A tyrosine sat on a helix of our target, a bacterial rhodanese-related sulfurtransferase, beside the exposed edge of a strand. We followed a 73-residue minibinder at that site. Every structure and outcome here was computed, so the effects on binding, however believable, remain unmeasured predictions.

The target sequence was: MVGSAIGRLEVWYAAECNGEWEHTYGIVIETLDNPGWRLRVDLAETTLRDVAFTAVNRETSPQDWIDCRVKDGSFQGCGGAGNLEEIITIFLGWAESYRGK

The starting binder was: PLVISDEQLERLMRLLYEIARRNNLQVSIEIRLGEDGSLIYIIYIRNADDSDDEEGEYEYRFRVVVRRPLRAN

Co-folded model of the target and the binder:
């Protein structure tokens, strides 16, 4: 079975922690007024900092939408109230294809 | 700090979302590395309609910390 998307995100975060990076950078999840979720993952000084990300945008309804992109040195994913797991999965699908370098 | 499972964390986040919606609050959740190598979640909650600090209102209402189990290699 696929593990929890949150648990997979934690594994990525822990692997990036090196005694320096985590003092400045990290991961934030927050609620949105319209309604929904936002995920921000800092990419500076990680192996992903210069890796291309193809933006993902889908607007099915006010409660079911996705907008994920890399901007200003971070992955920035937004979505509707039920889309947090999808946002995390989009990030991890991209990030995990570059693990092991 | 309280250690919570994957399922408990997901339930907590869904509950925080519903509380935020019903009470016009904003929730921000930081993932951090704890002193023992475990991961911790720092939860900030504030009024969603607060415009700024110029009217004497604070940016957040309270801060909650929970821990996650250590991950196996």
């Amino acid at each position: 079975m696929v593990g929890s998307a949150i648990g997979r995100l934690e594994v990525w975060y822990a692997a990036e922690c090196n005694g320096e990076w985590e003092h400045t950078y990290g991961i934030v999840i927050e609620t949105l007024d319209n309604p929904g979720w936002r995920l921000r993952v800092d990419l500076a000084e990680t192996t992903l900092r210069d890796v291309a990300f193809t933006a993902v945008n889908r607007e099915t309804s006010p409660q079911d939408w996705i907008d994920c992109r890399v901007k200003d040195g971070s992955f920035q994913g937004c979505g509707g109230a039920g889309n947090l797991e999808e946002i995390i999965t989009i990030f991890l699908g991209w990030a995990e294809s570059y693990r092991g370098k | 700090p309280l250690v919570i499972s994957d399922e408990q964390l997901e339930r907590l986040m869904r509950l925080l979302y519903e509380i935020a919606r019903r009470n016009n609050l904003q929730v921000s959740i930081e993932i951090r590395l704890g002193e023992d190598g475990s991961l911790i979640y720092i939860i900030y909650i504030r009024n969603a309609d607060d415009s700024d600090d110029e009217e004497g209102e604070y940016e957040y209402r309270f801060r909650v910390v929970v821990r996650r189990p250590l991950r196996a290699n």

That tyrosine was the target's Tyr13. The binder's first strand paired with the target's backbone at Ile27, Ile29 and Thr31, while its helix lay over the target's Ile6 and Trp37. Each mutant was compared with the reference, the best design up to then. Mutations always refer to the binder.

We began with M13A+R14Q+S28I. The binder's Met13 had rested on the target's Ile6, Ile29 and Trp37, its Ser28 had hydrogen-bonded to the target's Glu30, and its Arg14 had no stable partner. The mutant was predicted to be very harmful. Alanine only grazed the target's Trp37, and the other new residues made faint contact. An underfilled hydrophobic patch was one plausible cause.

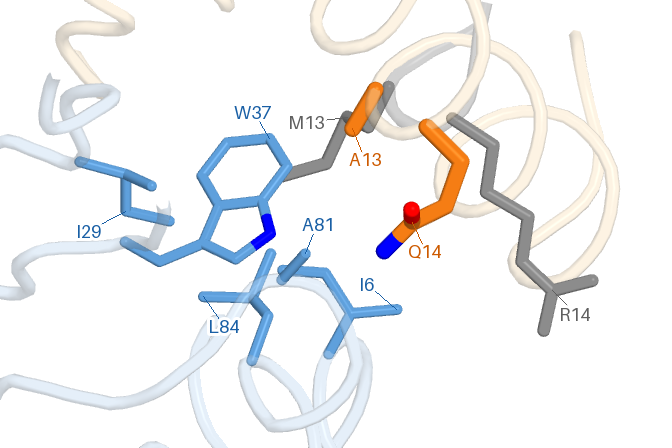
M13A and R14Q near the target's Ile6, Ile29 and Trp37, with old side chains gray, new ones orange and target residues blue. Dashes in these pictures mark polar contacts in a single prediction; only those that persist from model to model count as bonds in the text.

In V27Y+I31V+L39R, the binder's Val27 had made backbone bonds to the target's Thr31, its Ile31 had touched the target's Tyr13 and Ile27, and its Leu39 the target's Glu10 and Tyr13. Severe harm was predicted. No reliable pose emerged, leaving no new contacts to read and three mutations under suspicion.

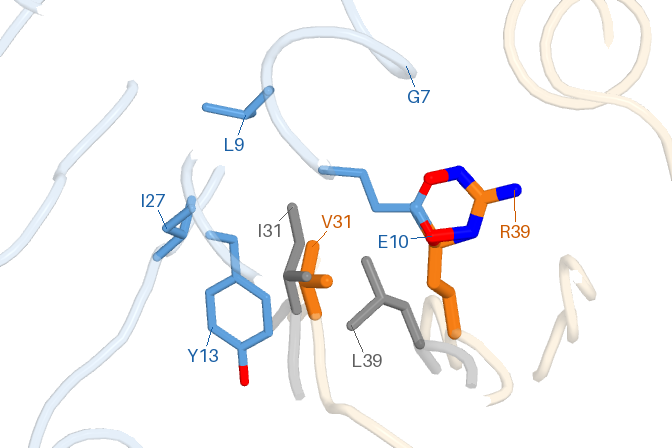
L39R and I31V with the target's Glu10, Tyr13 and Ile27.

Next came R32K+L33M+A48R. The binder's Leu33 had lain against the target's Cys17 and Glu22, while its Arg32 and Ala48 merely brushed the target's Tyr13 and Asp33, respectively. This combination was predicted to be helpful and became the reference. Arginine formed a salt bridge with the target's Asp33, methionine settled on the target's Ala14 and Cys17, and lysine stayed peripheral. Either the charge pair or the flexible methionine could have helped.

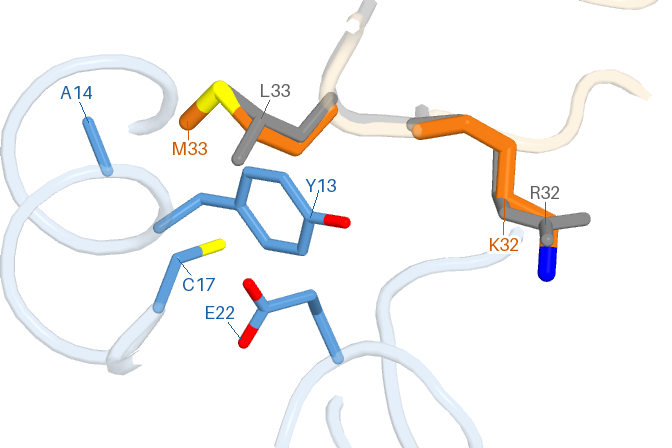
L33M and R32K beside the target's Tyr13, Ala14, Cys17 and Glu22.

E10A+M13L+R67P changed the binder's Glu10, which touched the target's Val2, along with Met13 on the hydrophobic patch and Arg67, which had no lasting contact. It was predicted to be harmful. Alanine still met the target's Val2, but leucine only skimmed the target's Ile6, Trp37 and Leu84. A branched side chain may have lacked methionine's reach, though proline could also have disturbed its strand.

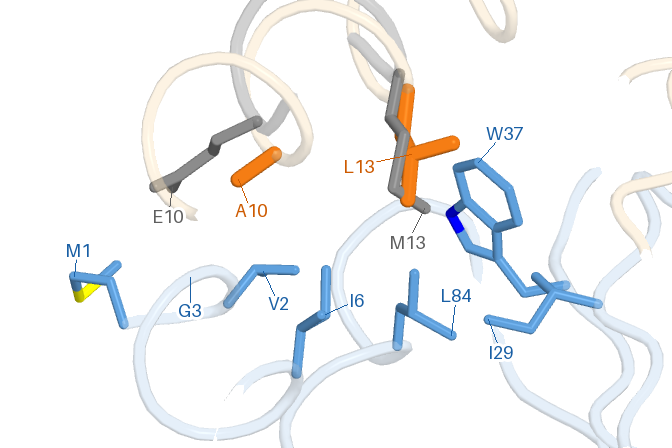
M13L and E10A near the target's Val2, Ile6, Ile29 and Trp37.

For L9D+L39Q+R71E, the binder's Leu9 had leaned on the target's Ile6, its Leu39 on the target's Glu10 and Tyr13, and its Arg71 had grazed the target's Ala14. The prediction was strongly harmful, with no trustworthy placement. Two hydrophobic contacts had turned polar, and extra negative charge probably suited this acidic site poorly.

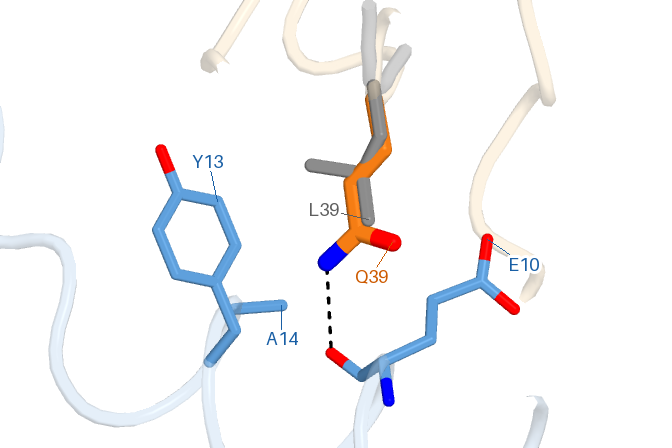
L39Q with the target's Glu10, Tyr13 and Ala14.

Then we had Y17H+R68K. The binder's Tyr17 had nestled among the target's Thr31, Gly36, Trp37 and Ala81, and its Arg68 had formed a salt bridge with the target's Glu10. The pair was predicted to be harmful. Yet lysine kept the bridge, and histidine kept tyrosine's hydrogen bond to the backbone of the target's Gly36. The contacts offered little explanation, although a smaller, more polar ring might have filled the space less well.

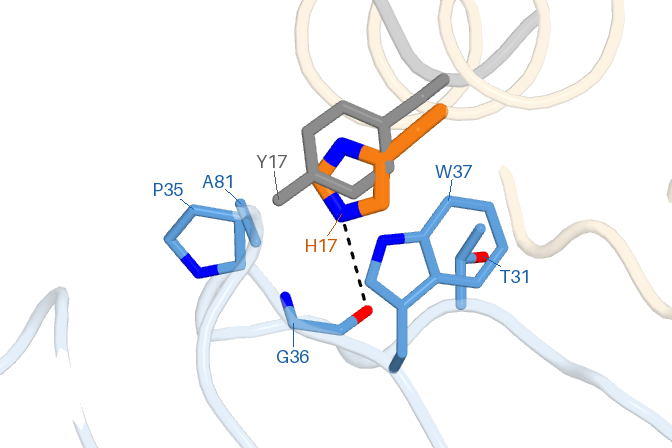
Y17H among the target's Thr31, Pro35, Gly36, Trp37 and Ala81.

L25F+S28G+I31V lay entirely on the binder's first strand. Leu25 had brushed the target's Thr31, Ser28 had bonded to the target's Glu30, and Ile31 had rested on the target's Tyr13 and Ile27. It was predicted to be highly harmful. Valine kept those partners and phenylalanine stayed marginal, but glycine lost the hydrogen bond, and the binder's Tyr17 lost its own. Glycine may have loosened the paired strand.

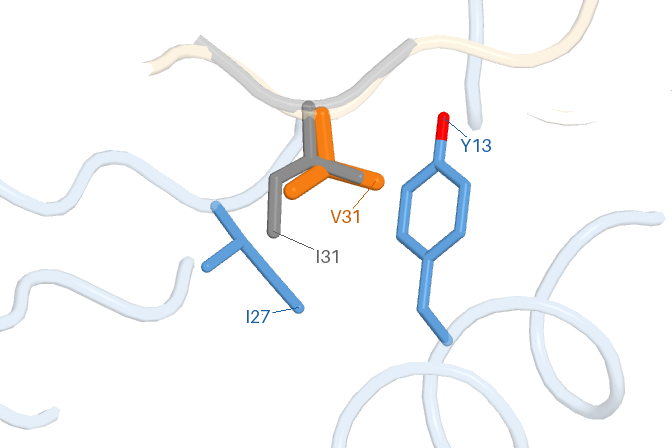
I31V against the target's Tyr13 and Ile27.

With V27T+L39D, we returned to the binder's Val27, paired with the target's Thr31, and its Leu39, against the target's Glu10 and Tyr13. Again the predicted harm was large, and the binder found no dependable pose. Threonine resembled valine in shape, so the likelier trouble was aspartate facing the target's negatively charged Glu10.

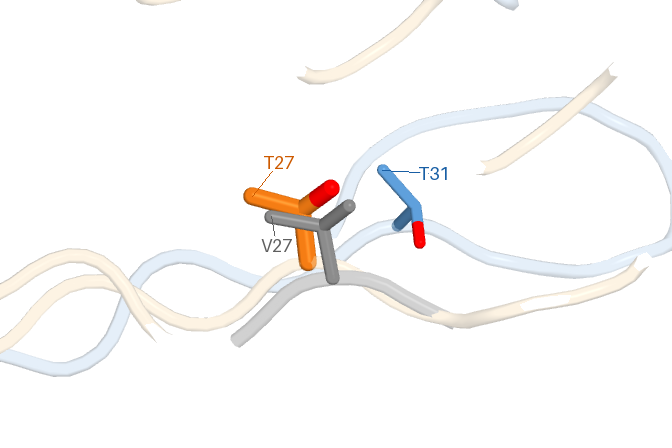
V27T beside the target's Thr31.

S28E+I31N replaced the binder's serine bonded to the target's Glu30 and its isoleucine on the target's Tyr13 and Ile27. This was predicted to be very harmful, and no convincing complex formed. Glutamate could have repelled its acidic neighbour, while asparagine would have put a polar group against hydrophobic surface.

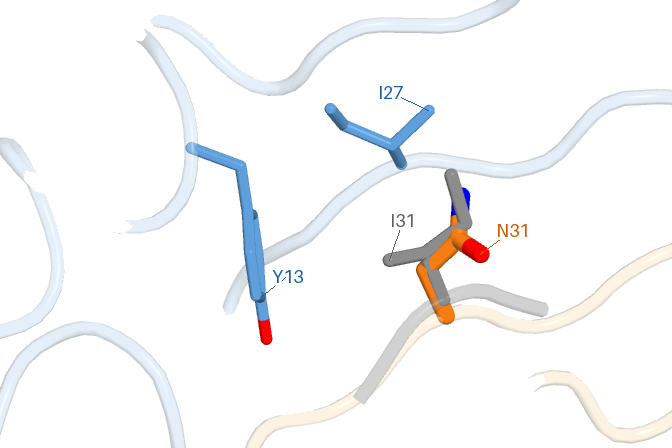
I31N, laid onto the earlier design's pose, with the target's Tyr13 and Ile27.

In E10R+L39P+R68G, the binder's Glu10 had touched the target's Val2, while its Leu39 and Arg68 both met the target's Glu10. The outcome was predicted to be severely harmful. The new arginine lay on the target's Ser4, glycine gave up the salt bridge, and proline no longer reached the target's Tyr13. Proline, lacking a backbone hydrogen to donate, may also have strained the binder's sheet.

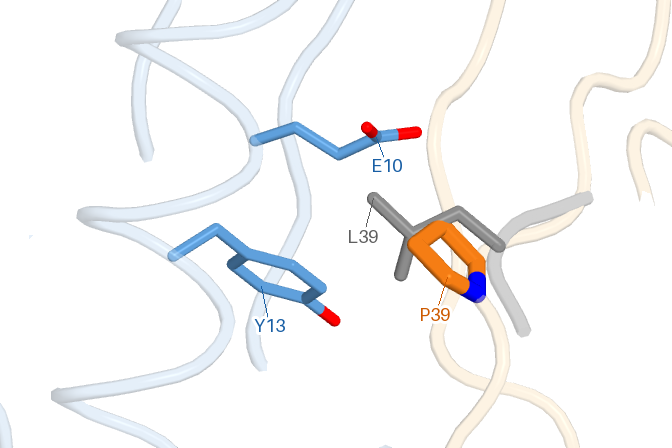
L39P near the target's Glu10 and Tyr13.

R21Y+L39A altered the binder's Arg21, lightly touching the target's Pro35, and again its Leu39, on the target's Glu10 and Tyr13. It was predicted to be harmful. The new tyrosine did settle on the target's Pro35, but alanine lost the target's Tyr13, as did the binder's Ile31 and the backbone of its Met33. This suggested that leucine supported a whole cluster around that ring.

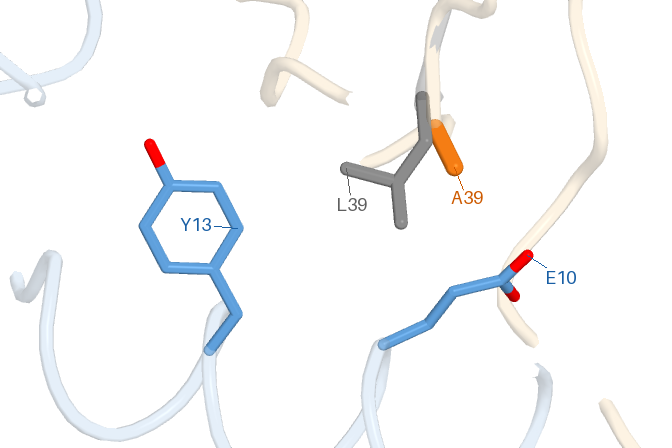
L39A with the target's Glu10 and Tyr13.

We moved to Q26N+Y41Q. The binder's Gln26 had skimmed the target's Glu30 and Thr31, and its Tyr41 had lain on the target's Ile6 and Glu10, hydrogen-bonding to the latter. The mutant was predicted to be helpful, so it was carried forward as the reference. Asparagine remained peripheral, and glutamine kept only the hydrogen bond. The binder's Ile31 now also reached the target's Glu10, and its Met33 rested on the target's Tyr13, although its Ser28 lost its bond. Removing the bulky ring perhaps let the neighbours settle closer.

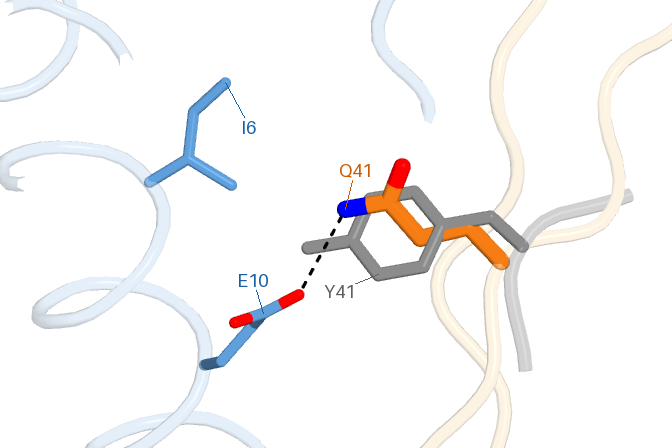
Y41Q beside the target's Ile6 and Glu10.

M13A+I31L+A72L followed. The binder's Met13 had covered the target's Ile6 and Trp37, its Ile31 the target's Glu10, Tyr13 and Ile27, and its Ala72 had no regular partner. The set was predicted to be very harmful and yielded no credible pose. Shrinking one hydrophobic contact while reshaping another may have been too much.

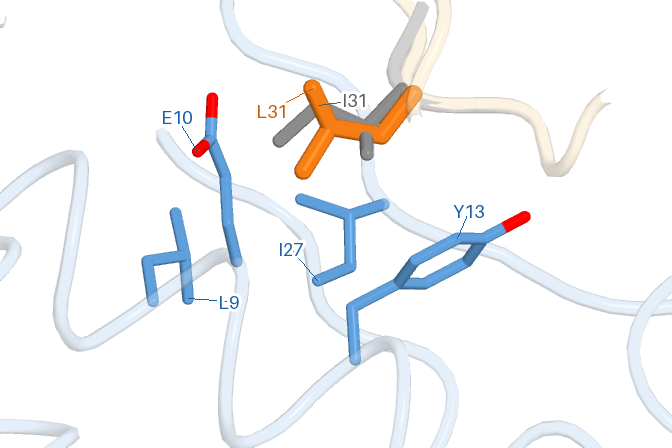
I31L with the target's Leu9, Glu10, Tyr13 and Ile27.

In E10Q+I31V, the binder's Glu10 had been hydrogen-bonding to the backbone of the target's Val2 and Gly3, while its Ile31 sat against the target's Tyr13 and Ile27. Conservative as they looked, the mutations together were predicted to be strongly harmful, leaving the pose unresolved. A neutral amide might have held that backbone less well, and valine offered less hydrophobic surface.

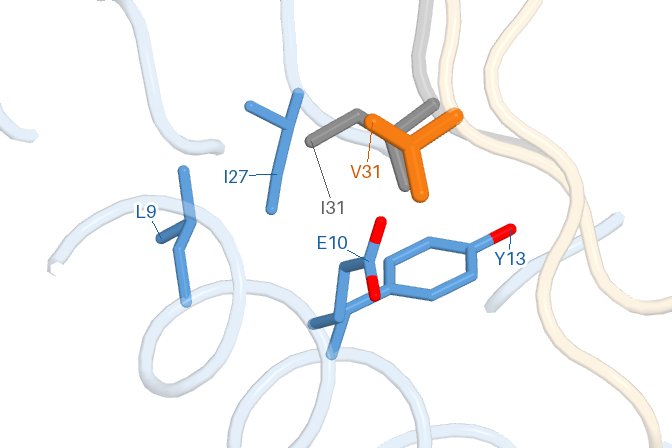
I31V near the target's Leu9, Glu10, Tyr13 and Ile27.

R14Q+Q41Y changed the binder's Arg14, without a steady contact, and its Gln41, bonded to the target's Glu10. The prediction came out harmful. Tyrosine regained its packing on the target's Ile6 and Glu10, but the binder's Ile31 left the target's Glu10 and its Met33 no longer packed on the target's Tyr13. That fitted the idea of a ring hindering its neighbours.

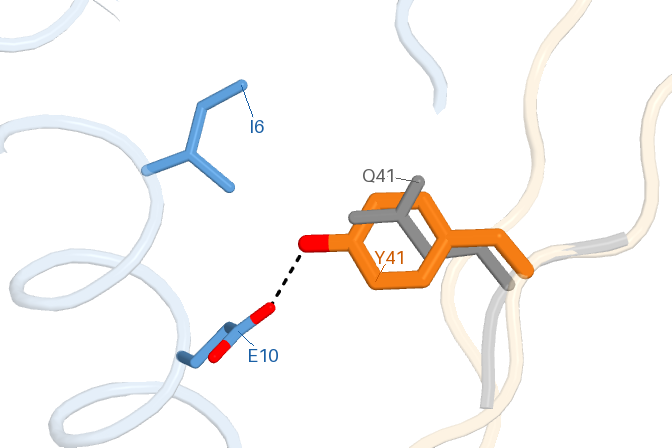
Q41Y with the target's Ile6 and Glu10.

For E10A+Y17H+L39V, the binder's Glu10 had held the target's N-terminal backbone, its Tyr17 had lain by the target's Trp37, and its Leu39 had touched the target's Glu10 and Tyr13. This mutant was predicted to be harmful. Histidine kept broad contact, but alanine lost the hydrogen bonds and valine fell short of the target's Tyr13. Either shortening could have contributed.

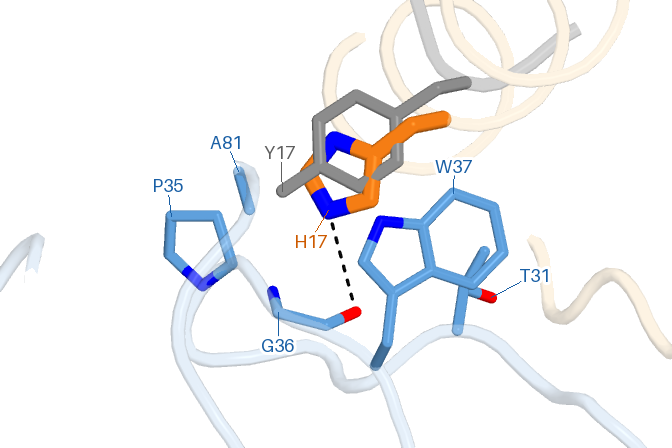
Y17H beside the target's Thr31, Pro35, Gly36, Trp37 and Ala81.

Q41Y+A72L again replaced the binder's glutamine bonded to the target's Glu10, along with an alanine that made no sustained contact. It too was predicted to be harmful. Leucine found no partner, and tyrosine packed as before, while the binder's Ile31 again lost the target's Glu10. The repeat strengthened the case for glutamine, although this mutation was never tested alone.

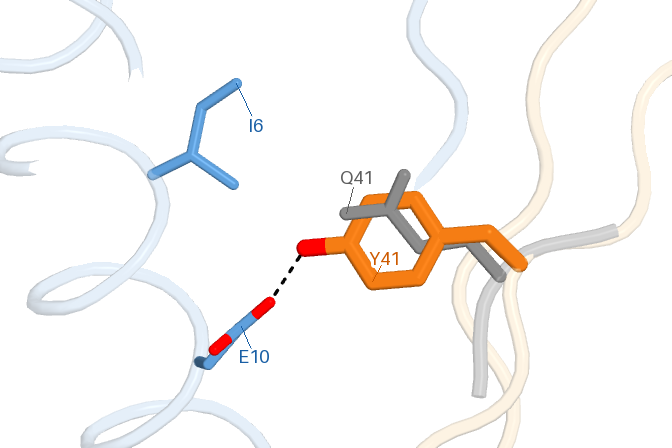
Q41Y against the target's Ile6 and Glu10.

R21A+I31L involved the binder's Arg21, now without a stable contact, and its Ile31, on the target's Glu10, Tyr13 and Ile27. Great harm was predicted, and no reliable pose remained. Since the arginine had held nothing steadily, suspicion fell on leucine, which branches farther from the backbone than isoleucine and favors strands less.

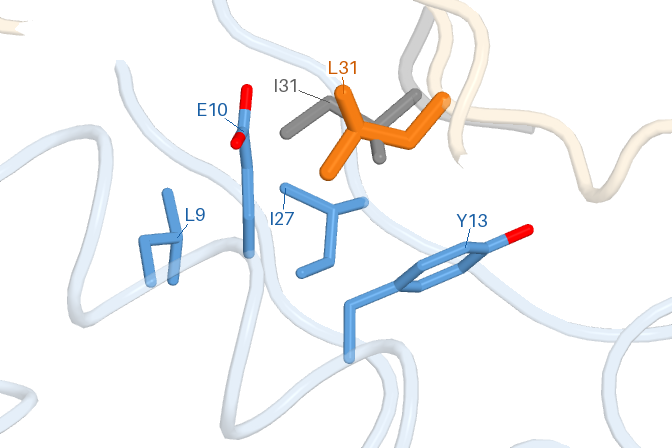
I31L among the target's Leu9, Glu10, Tyr13 and Ile27.

The best design overall therefore carried Q26N+R32K+L33M+Y41Q+A48R. It was predicted to improve on the start, with a confidently modelled interface.

Its sequence was: PLVISDEQLERLMRLLYEIARRNNLNVSIEIKMGEDGSLIQIIYIRNRDDSDDEEGEYEYRFRVVVRRPLRAN

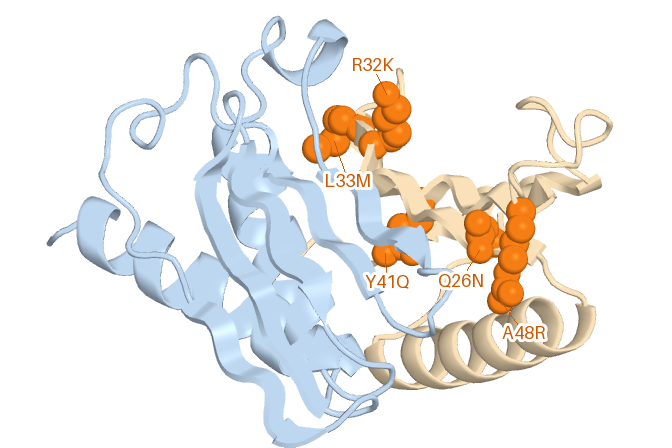
The whole final complex, with the target pale blue, the binder pale orange and side chains differing from the start as orange spheres.

So what did this target want? Mutations always came in groups, so each preference was an inference. The predictions favored a binder strand paired through residues 27, 29 and 31, with hydrophobic side chains around the target's Tyr13: isoleucine at binder position 31, methionine at 33 and leucine at 39. Every mutant that replaced the binder's Ile31 fared far worse, and no replacement for its Leu39 appeared in an improved design.

On the binder's helix, the predictions favored Leu9 and a long Met13 over the target's Ile6, Tyr17 beside the target's Trp37, and Glu10 at the target's N-terminal backbone. The target's acids were best met by polar or positive partners, with the binder's Gln41 and Arg68 at the target's Glu10 and its Arg48 at the target's Asp33. What the predictions argued against was shortening the hydrophobic contacts or making them polar, restoring the ring at binder position 41, putting glycine or proline in the binder's strands, and placing negative charge opposite the target's glutamates.